The surface this binder covers, on a GNAT family acetyltransferase from Hyphomicrobiales, runs from a helix bearing exposed arginines, past a few strand residues, to loops that display proline, tyrosine, valine and threonine. The binder is a helical miniprotein of 79 residues.

Target sequence: MLKILPFIPLRDDYTALLNESLAQGQRMLQRLHDNWENGANRFDQNGEILIAGFINGELAVVCGRNIDPYGADAAQGRVRHLYVAQRFRRSGIGSALVRSAMDDASEYFSCLNTNAPESAFLFYQELGFVRVTDNVTVTHCYRFG

Starting binder sequence: SFEILSFEEVQAFFKRYLAARLRDPEEAIAIGEELLEVIKSNAKEYAKLEPLKRAKVAIYFDFVREDVAYLRGEIRFFY

Modelled complex:
């Protein structure tokens, strides 16, 4: 059963997930780790959250929501650092966690941006995000309202 | 001989990178390399910024460093 909880890097052990992501050449968890440790992003601004999904006590998925650091203003949010452990892929936990990150987002943001790899385009589109072209930092955007 | 840019000047520099990135990858690499050198050479000055501005400078640096590496074919993944 999937349990969604706040996630605190360095206090919650995510070493196996981090190593798995790096073995695939994916840097979203390493960047999360580095920016948490150096203070660049601790998800501590209004409307920001960092959450994880656990299956039988095992960390299976991580996702964050920030004020978009590349955006024009604080009303633009961003879904970041989404990673689903390989053994739990194709089970719907990635979409469940992103939906949880979106649940109260309209209280803080007019939209949620993301920069997704091509392999995740359909995933975000099925969640209702719309493809954006001609933007270096945004591949998809979900507008509220 | 890298001049110290204000936070706002670094932010404008990053926006120049993004604009070039859409039109001319070779120009973007040149702009990106210059921005990386400005930030790196003056790291102590940017460490004195208020926390939110300091965090943004770090995020701009990380993005440009990885995107330039991608444009040069040195890495195949980006986000």
């Amino acid at each position: 059963m999937l349990k969604i909880l706040p996630f605190i890097p360095l206090r919650d052990d995510y070493t196996a997930l981090l190593n798995e992501s790096l073995a695939q050449g994916q840097r979203m968890l390493q960047r999360l780790h580095d920016n948490w440790e150096n203070g660049a992003n601790r998800f501590d601004q209004n409307g920001e959250i960092l959450i994880a999904g656990f299956i039988n006590g095992e960390l299976a998925v991580v996702c964050g929501r920030n004020i978009d650091p590349y955006g024009a203003d604080a009303a633009q949010g961003r879904v970041r650092h989404l990673y689903v452990a390989q053994r739990f892929r194709r089970s719907g936990i990635g979409s469940a966690l992103v939906r949880s990150a979106m649940d109260d987002a309209s209280e803080y943001f007019s939209c949620l941006n993301t920069n997704a790899p091509e392999s995740a385009f359909l995933f975000y589109q099925e969640l209702g995000f719309v493809r954006v072209t001609d933007n270096v930092t945004v591949t998809h955007c979900y507008r509220f309202g | 001989s890298f001049e110290i840019l204000s936070f706002e000047e670094v932010q404008a520099f990053f926006k120049r990178y993004l604009a070039a990135r859409l039109r001319d990858p070779e120009e973007a690499i040149a702009i990106g390399e210059e921005l990386l050198e400005v930030i790196k050479s003056n790291a102590k000055e940017y460490a004195k910024l208020e926390p939110l501005k300091r965090a943004k400078v770090a995020i701009y640096f990380d993005f440009v460093r990885e995107d330039v590496a991608y444009l040069r074919g040195e890495i195949r993944f980006f986000y």

All structures and binding outcomes described here come from a model that predicts structure, and none has been measured. At the start, the binder's first helix lies against the target's Tyr70 and the loop around Val136, while its third helix spans those same residues and the target's Ala40, Pro69, Arg27 and Arg31. Each mutant is made from, and compared with, the working design, meaning the best one so far.

The first edit is F63V, in the third helix, where the binder's Phe63 rests against the target's Tyr70, Val136 and Thr137. Predicted binding is far weaker. The mutant cannot be placed on the target with confidence, so its contacts are unknown, but valine is probably too short to bridge the two loops as the ring does.

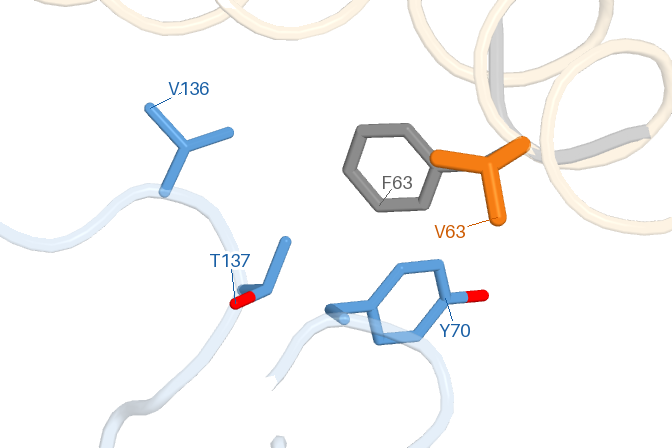
F63V laid onto the earlier design's pose, with the old side chain in gray, the new one in orange and the target's Tyr70, Val136 and Thr137 in blue. Each close-up shows one of several predicted models, with close polar atoms joined by dashes; the discussion ignores those that don't recur across predictions.

A55I changes a third-helix alanine that touches the target's Ala40. This mutant ranks lower. It too lacks a reliable bound position. One possible reason is that isoleucine branches right beside the backbone, a shape that can be awkward in a helix lying close to its partner.

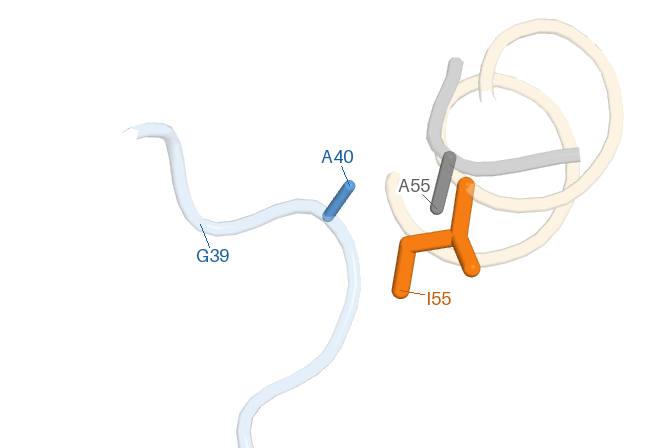
A55I beside the target's Gly39 and Ala40.

F77T lies in the binder's tail loop, where Phe77 only grazes the target's Gly25. The ranking is essentially unchanged, and the edit is not kept. Threonine brushes the target's Gly25, Gln26 and Arg27, which suggests that neither side chain contributes much here.

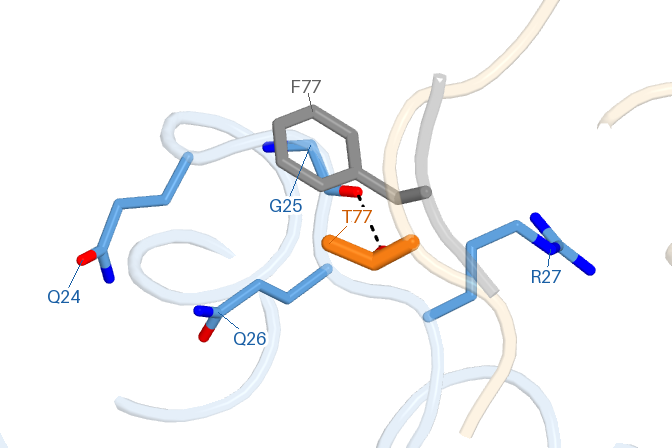
F77T with the target's Gly25, Gln26 and Arg27.

E66D shortens a third-helix glutamate that lies against the target's Arg27 and forms salt bridges with both Arg27 and Arg31. Predicted binding is far stronger, and this mutant becomes the working design. Aspartate keeps the salt bridges and packs against both arginines. The binder's tail engages too: Ile75 meets the target's Arg27, while Arg76 and Phe77 form backbone-to-backbone hydrogen bonds with the target's Gly25 and Arg27, respectively. The shorter acid may draw this region closer, outweighing a lost contact between the binder's Leu52 and the target's Gln45.

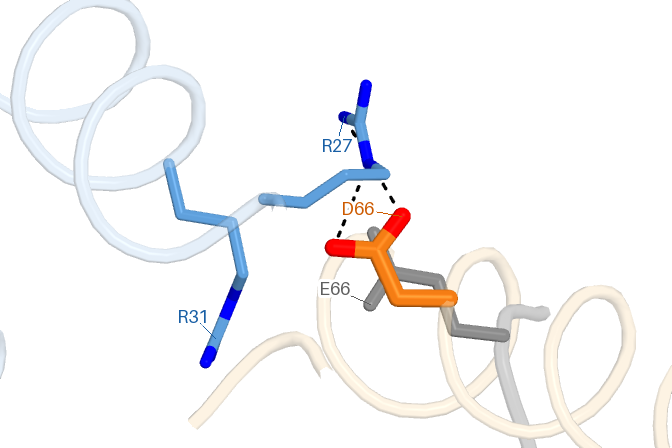
E66D with the target's Arg27 and Arg31.

L22N puts a polar amide in the first helix, where the binder's Leu22 now sits against the target's Asp134 and Val136. The edit is expected to hurt greatly. Asparagine hardly reaches Val136, and the binder's Phe63 also loses touch with that valine. Leucine's nonpolar surface likely helps keep this loop seated.

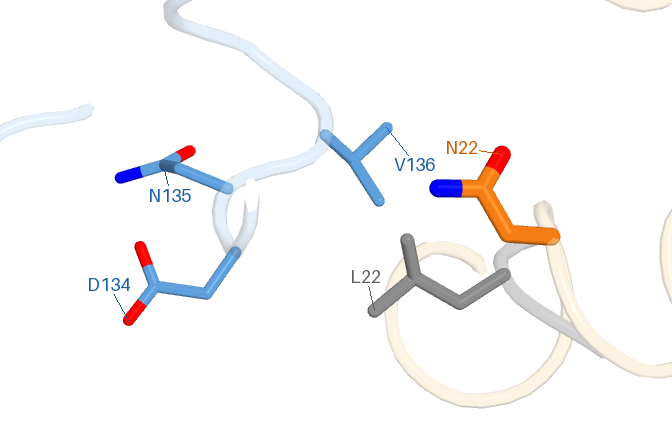
L22N near the target's Asp134, Asn135 and Val136.

F63M substitutes a flexible chain for the ring that contacts the target's Tyr70, Val136 and Thr137. The mutant is inferior by the score. Methionine retains only Tyr70, so hydrophobic character alone seems insufficient without the breadth to reach both loops.

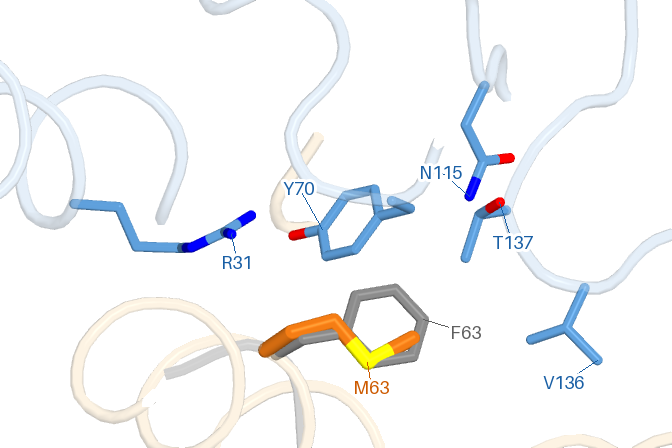
F63M among target residues including Tyr70, Val136 and Thr137.

L22F exchanges the leucine on the target's Asp134 and Val136 for an aromatic residue. It ranks much lower. The ring contacts the target's Asn135 and Val136, and the binder's Phe78 picks up the target's Arg27. These contacts do not readily explain so large a drop, though a flat ring may fit the loop less well than leucine.

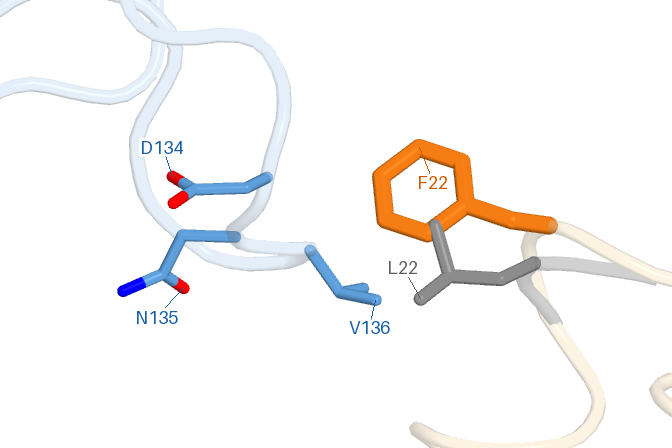
L22F beside the target's Asp134, Asn135 and Val136.

One helical turn away, L18M replaces a leucine nestled against the target's Val136 and Thr137. Predicted binding is weaker. Methionine holds on to Val136 but gives up Thr137, perhaps because an unbranched chain cannot cover both as leucine's forked tip does.

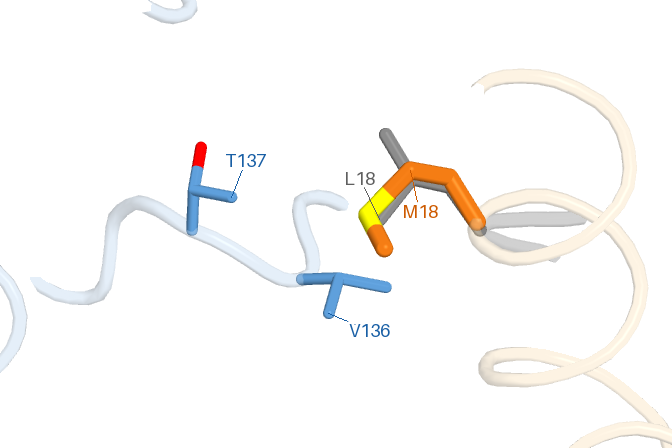
L18M with the target's Val136 and Thr137.

D62P alters a third-helix aspartate that hydrogen-bonds to the target's Asn35. By the score, the mutant is far inferior. Proline touches the target's Arg31 but loses that bond, and the backbone hydrogen bonds from the binder's Phe77 and Phe78 to the target's Arg27 and Arg31 also disappear. Lacking a backbone NH, proline probably distorts the helix and unsettles the tail.

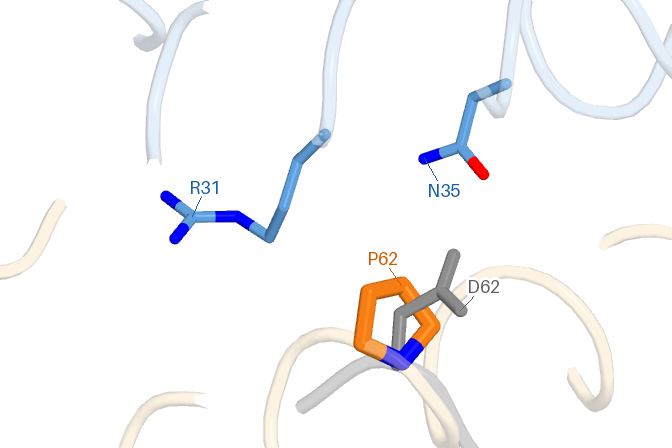
D62P with the target's Arg31 and Asn35.

L22W puts tryptophan in place of the leucine that meets the target's Asp134 and Val136. Predicted binding is much weaker, and no dependable pose emerges. Taken with asparagine and phenylalanine, this suggests that the site favors a nonpolar side chain of moderate size.

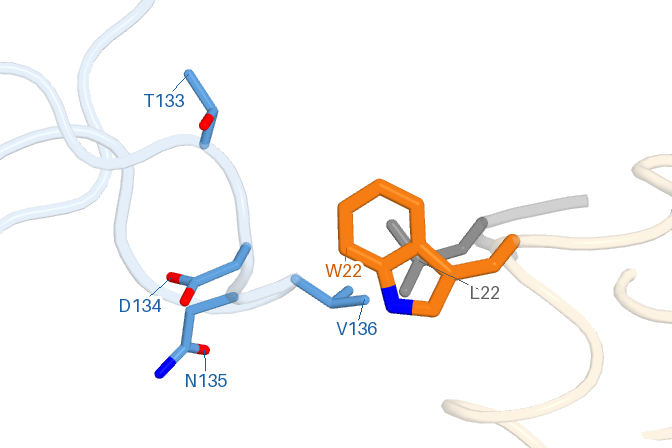
L22W alongside the target's Thr133, Asp134, Asn135 and Val136.

I75E introduces an acid in the tail, where the binder's Ile75 leans on the target's Arg27. The mutant ranks far lower. Glutamate forms no salt bridge with that arginine and merely skims the target's Gly25. The tail's backbone bonds to Gly25 and Arg27 are lost, and the binder's Arg65 comes near the like-charged Arg31 of the target. Isoleucine may help position the tail, a job that a complementary charge does not necessarily do.

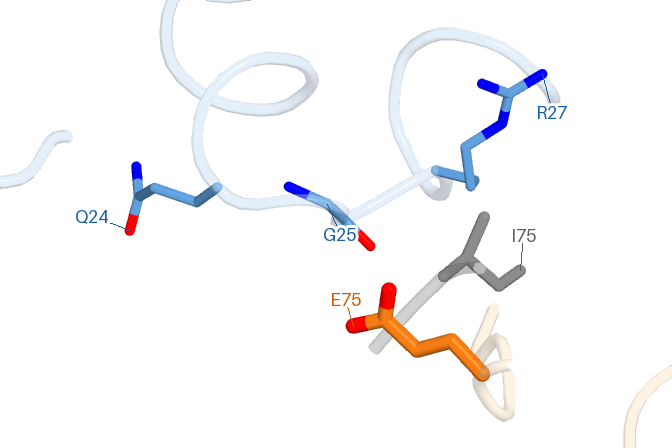
I75E near the target's Gln24, Gly25 and Arg27.

F14V trims a first-helix phenylalanine that lies against the target's Tyr70. This edit is expected to hurt considerably. Valine makes no lasting contact with the target, presumably for lack of reach, and the return of the binder's Leu52 to the target's Gln45 does not compensate.

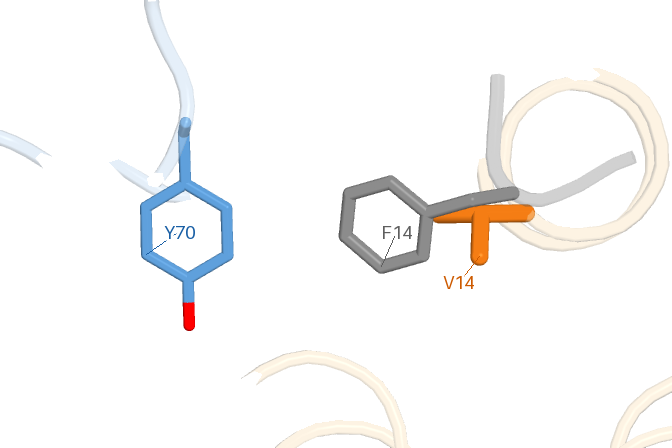
F14V with the target's Tyr70.

L18W enlarges the leucine that covers the target's Val136 and Thr137. The mutant is far inferior by the score. Its placement is too uncertain to read contacts from, but the indole ring may be too bulky for a space that leucine fits closely.

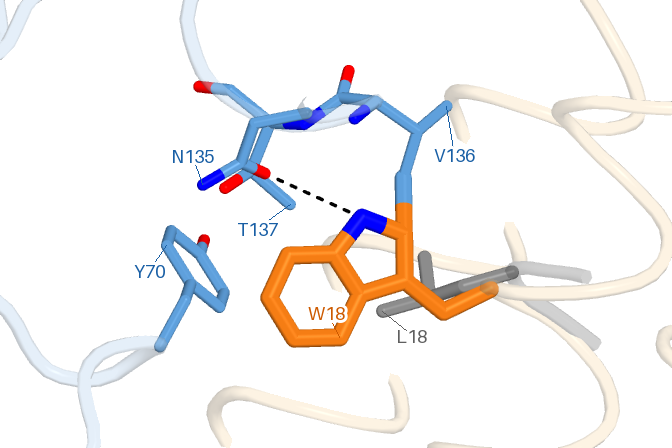
L18W amid the target's Tyr70, Asn135, Val136 and Thr137.

A55F adds a ring to the alanine next to the target's Ala40. Predicted binding is stronger, and the edit joins E66D in the working design. Phenylalanine reaches the target's Asn41, Asn66 and Pro69, and the binder's Leu52, Lys56 and Asp62 gain contacts with the target's Ile67, Pro69 and Arg31, respectively. The binder's Asp66 and Ile75 lose their packing against the arginine patch. Unlike isoleucine, phenylalanine carries its bulk away from the backbone, which probably lets it reach surface that alanine leaves uncovered.

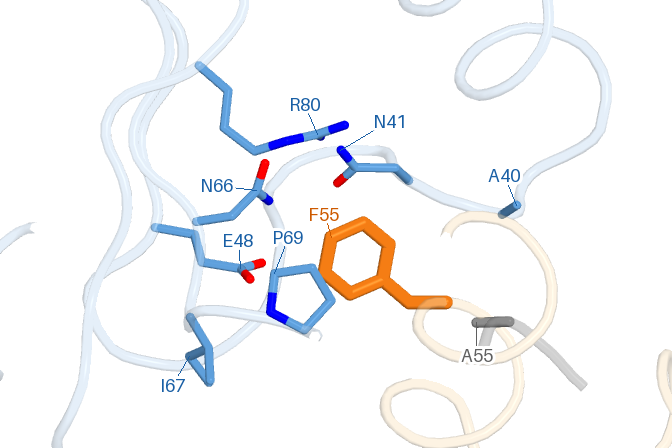
A55F among target residues including Ala40, Asn41, Asn66 and Pro69.

F55Y adds a hydroxyl to the ring now lying against the target's Asn41, Asn66 and Pro69. It ranks lower, so phenylalanine stays. Tyrosine keeps those contacts and adds a hydrogen bond to the backbone of the target's Ile67, so the contacts alone do not explain the result. The new bond may fail to repay the cost of stripping water from the hydroxyl.

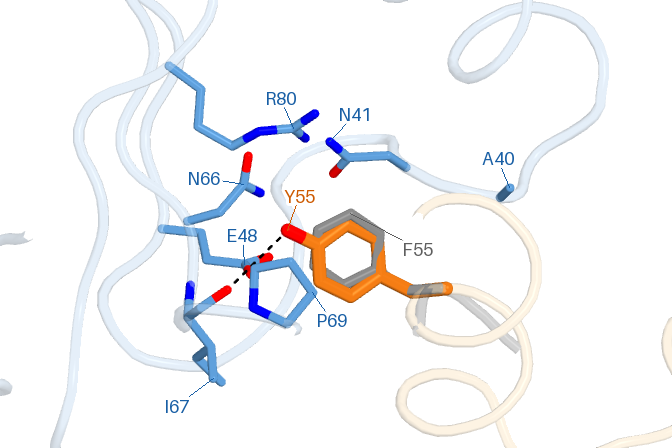
F55Y among target residues including Asn41, Asn66, Ile67 and Pro69.

I59A cuts back a third-helix isoleucine that rests on the target's Pro69 and Tyr70. The edit is expected to help and is carried forward. Alanine still touches both residues, and its backbone now hydrogen-bonds to Tyr70, while the binder's Phe55 extends its contacts to the target's Arg80. The smaller side chain, which also suits a helix well, likely lets the binder settle closer.

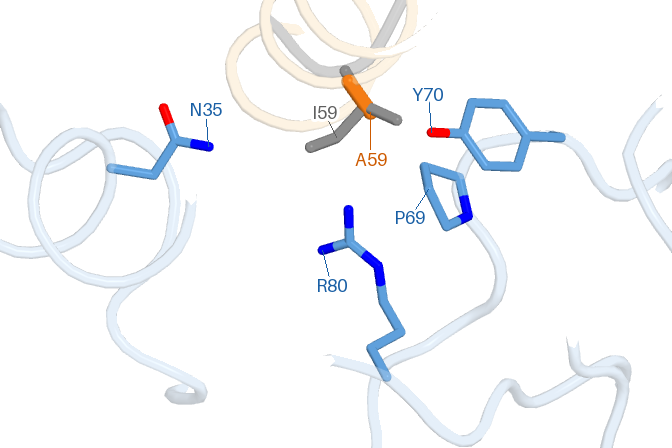
I59A with the target's Asn35, Pro69, Tyr70 and Arg80.

F78Q makes a tail position polar, where the binder's Phe78 has only glancing contact with the target's Arg31 and Asn115. Predicted binding is about the same, and the edit is left out. Glutamine touches those residues just as lightly, and the binder's Tyr79 gains contact with Asn115 to no evident benefit. This side chain appears peripheral to the interface.

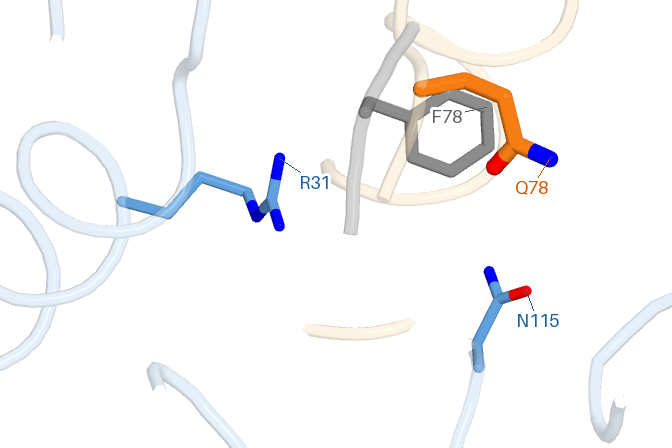
F78Q near the target's Arg31 and Asn115.

The best design of the series combines A55F, I59A and E66D. It ranks far higher than the start, and its interface is predicted with confidence.

Final binder sequence: SFEILSFEEVQAFFKRYLAARLRDPEEAIAIGEELLEVIKSNAKEYAKLEPLKRFKVAAYFDFVRDDVAYLRGEIRFFY

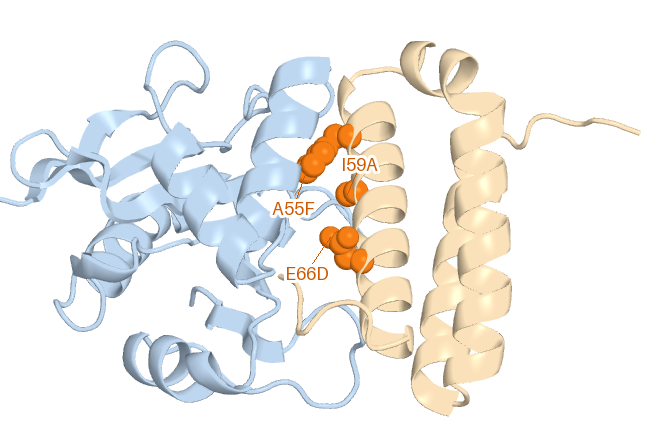
The whole final complex, with the target in pale blue, the binder in pale orange and the side chains that differ from the start as orange spheres.

Against this target, the predictions favor a closely fitted nonpolar face over its Tyr70, Val136 and Thr137, supplied by phenylalanine at binder positions 14 and 63 and leucine at 18 and 22. Around the target's Pro69, they favor phenylalanine at binder position 55 and a small alanine at 59. Facing the target's Arg27, Arg31 and Asn35, they favor a short acid at binder position 66 and a hydrogen-bonding aspartate at 62, with isoleucine retained at 75 in the tail. The binder's side chains at 77 and 78 seem to matter less, each tolerating the polar replacement tried.

The changes to avoid, by these predictions, are removing the binder's rings at 14 or 63, trading its leucines at 18 and 22 for the bulkier, more flexible or polar residues tried there, and placing isoleucine or tyrosine at 55, proline at 62 or glutamate at 75. Fit at each position appears to count for more than added bulk, charge or hydrogen bonds alone.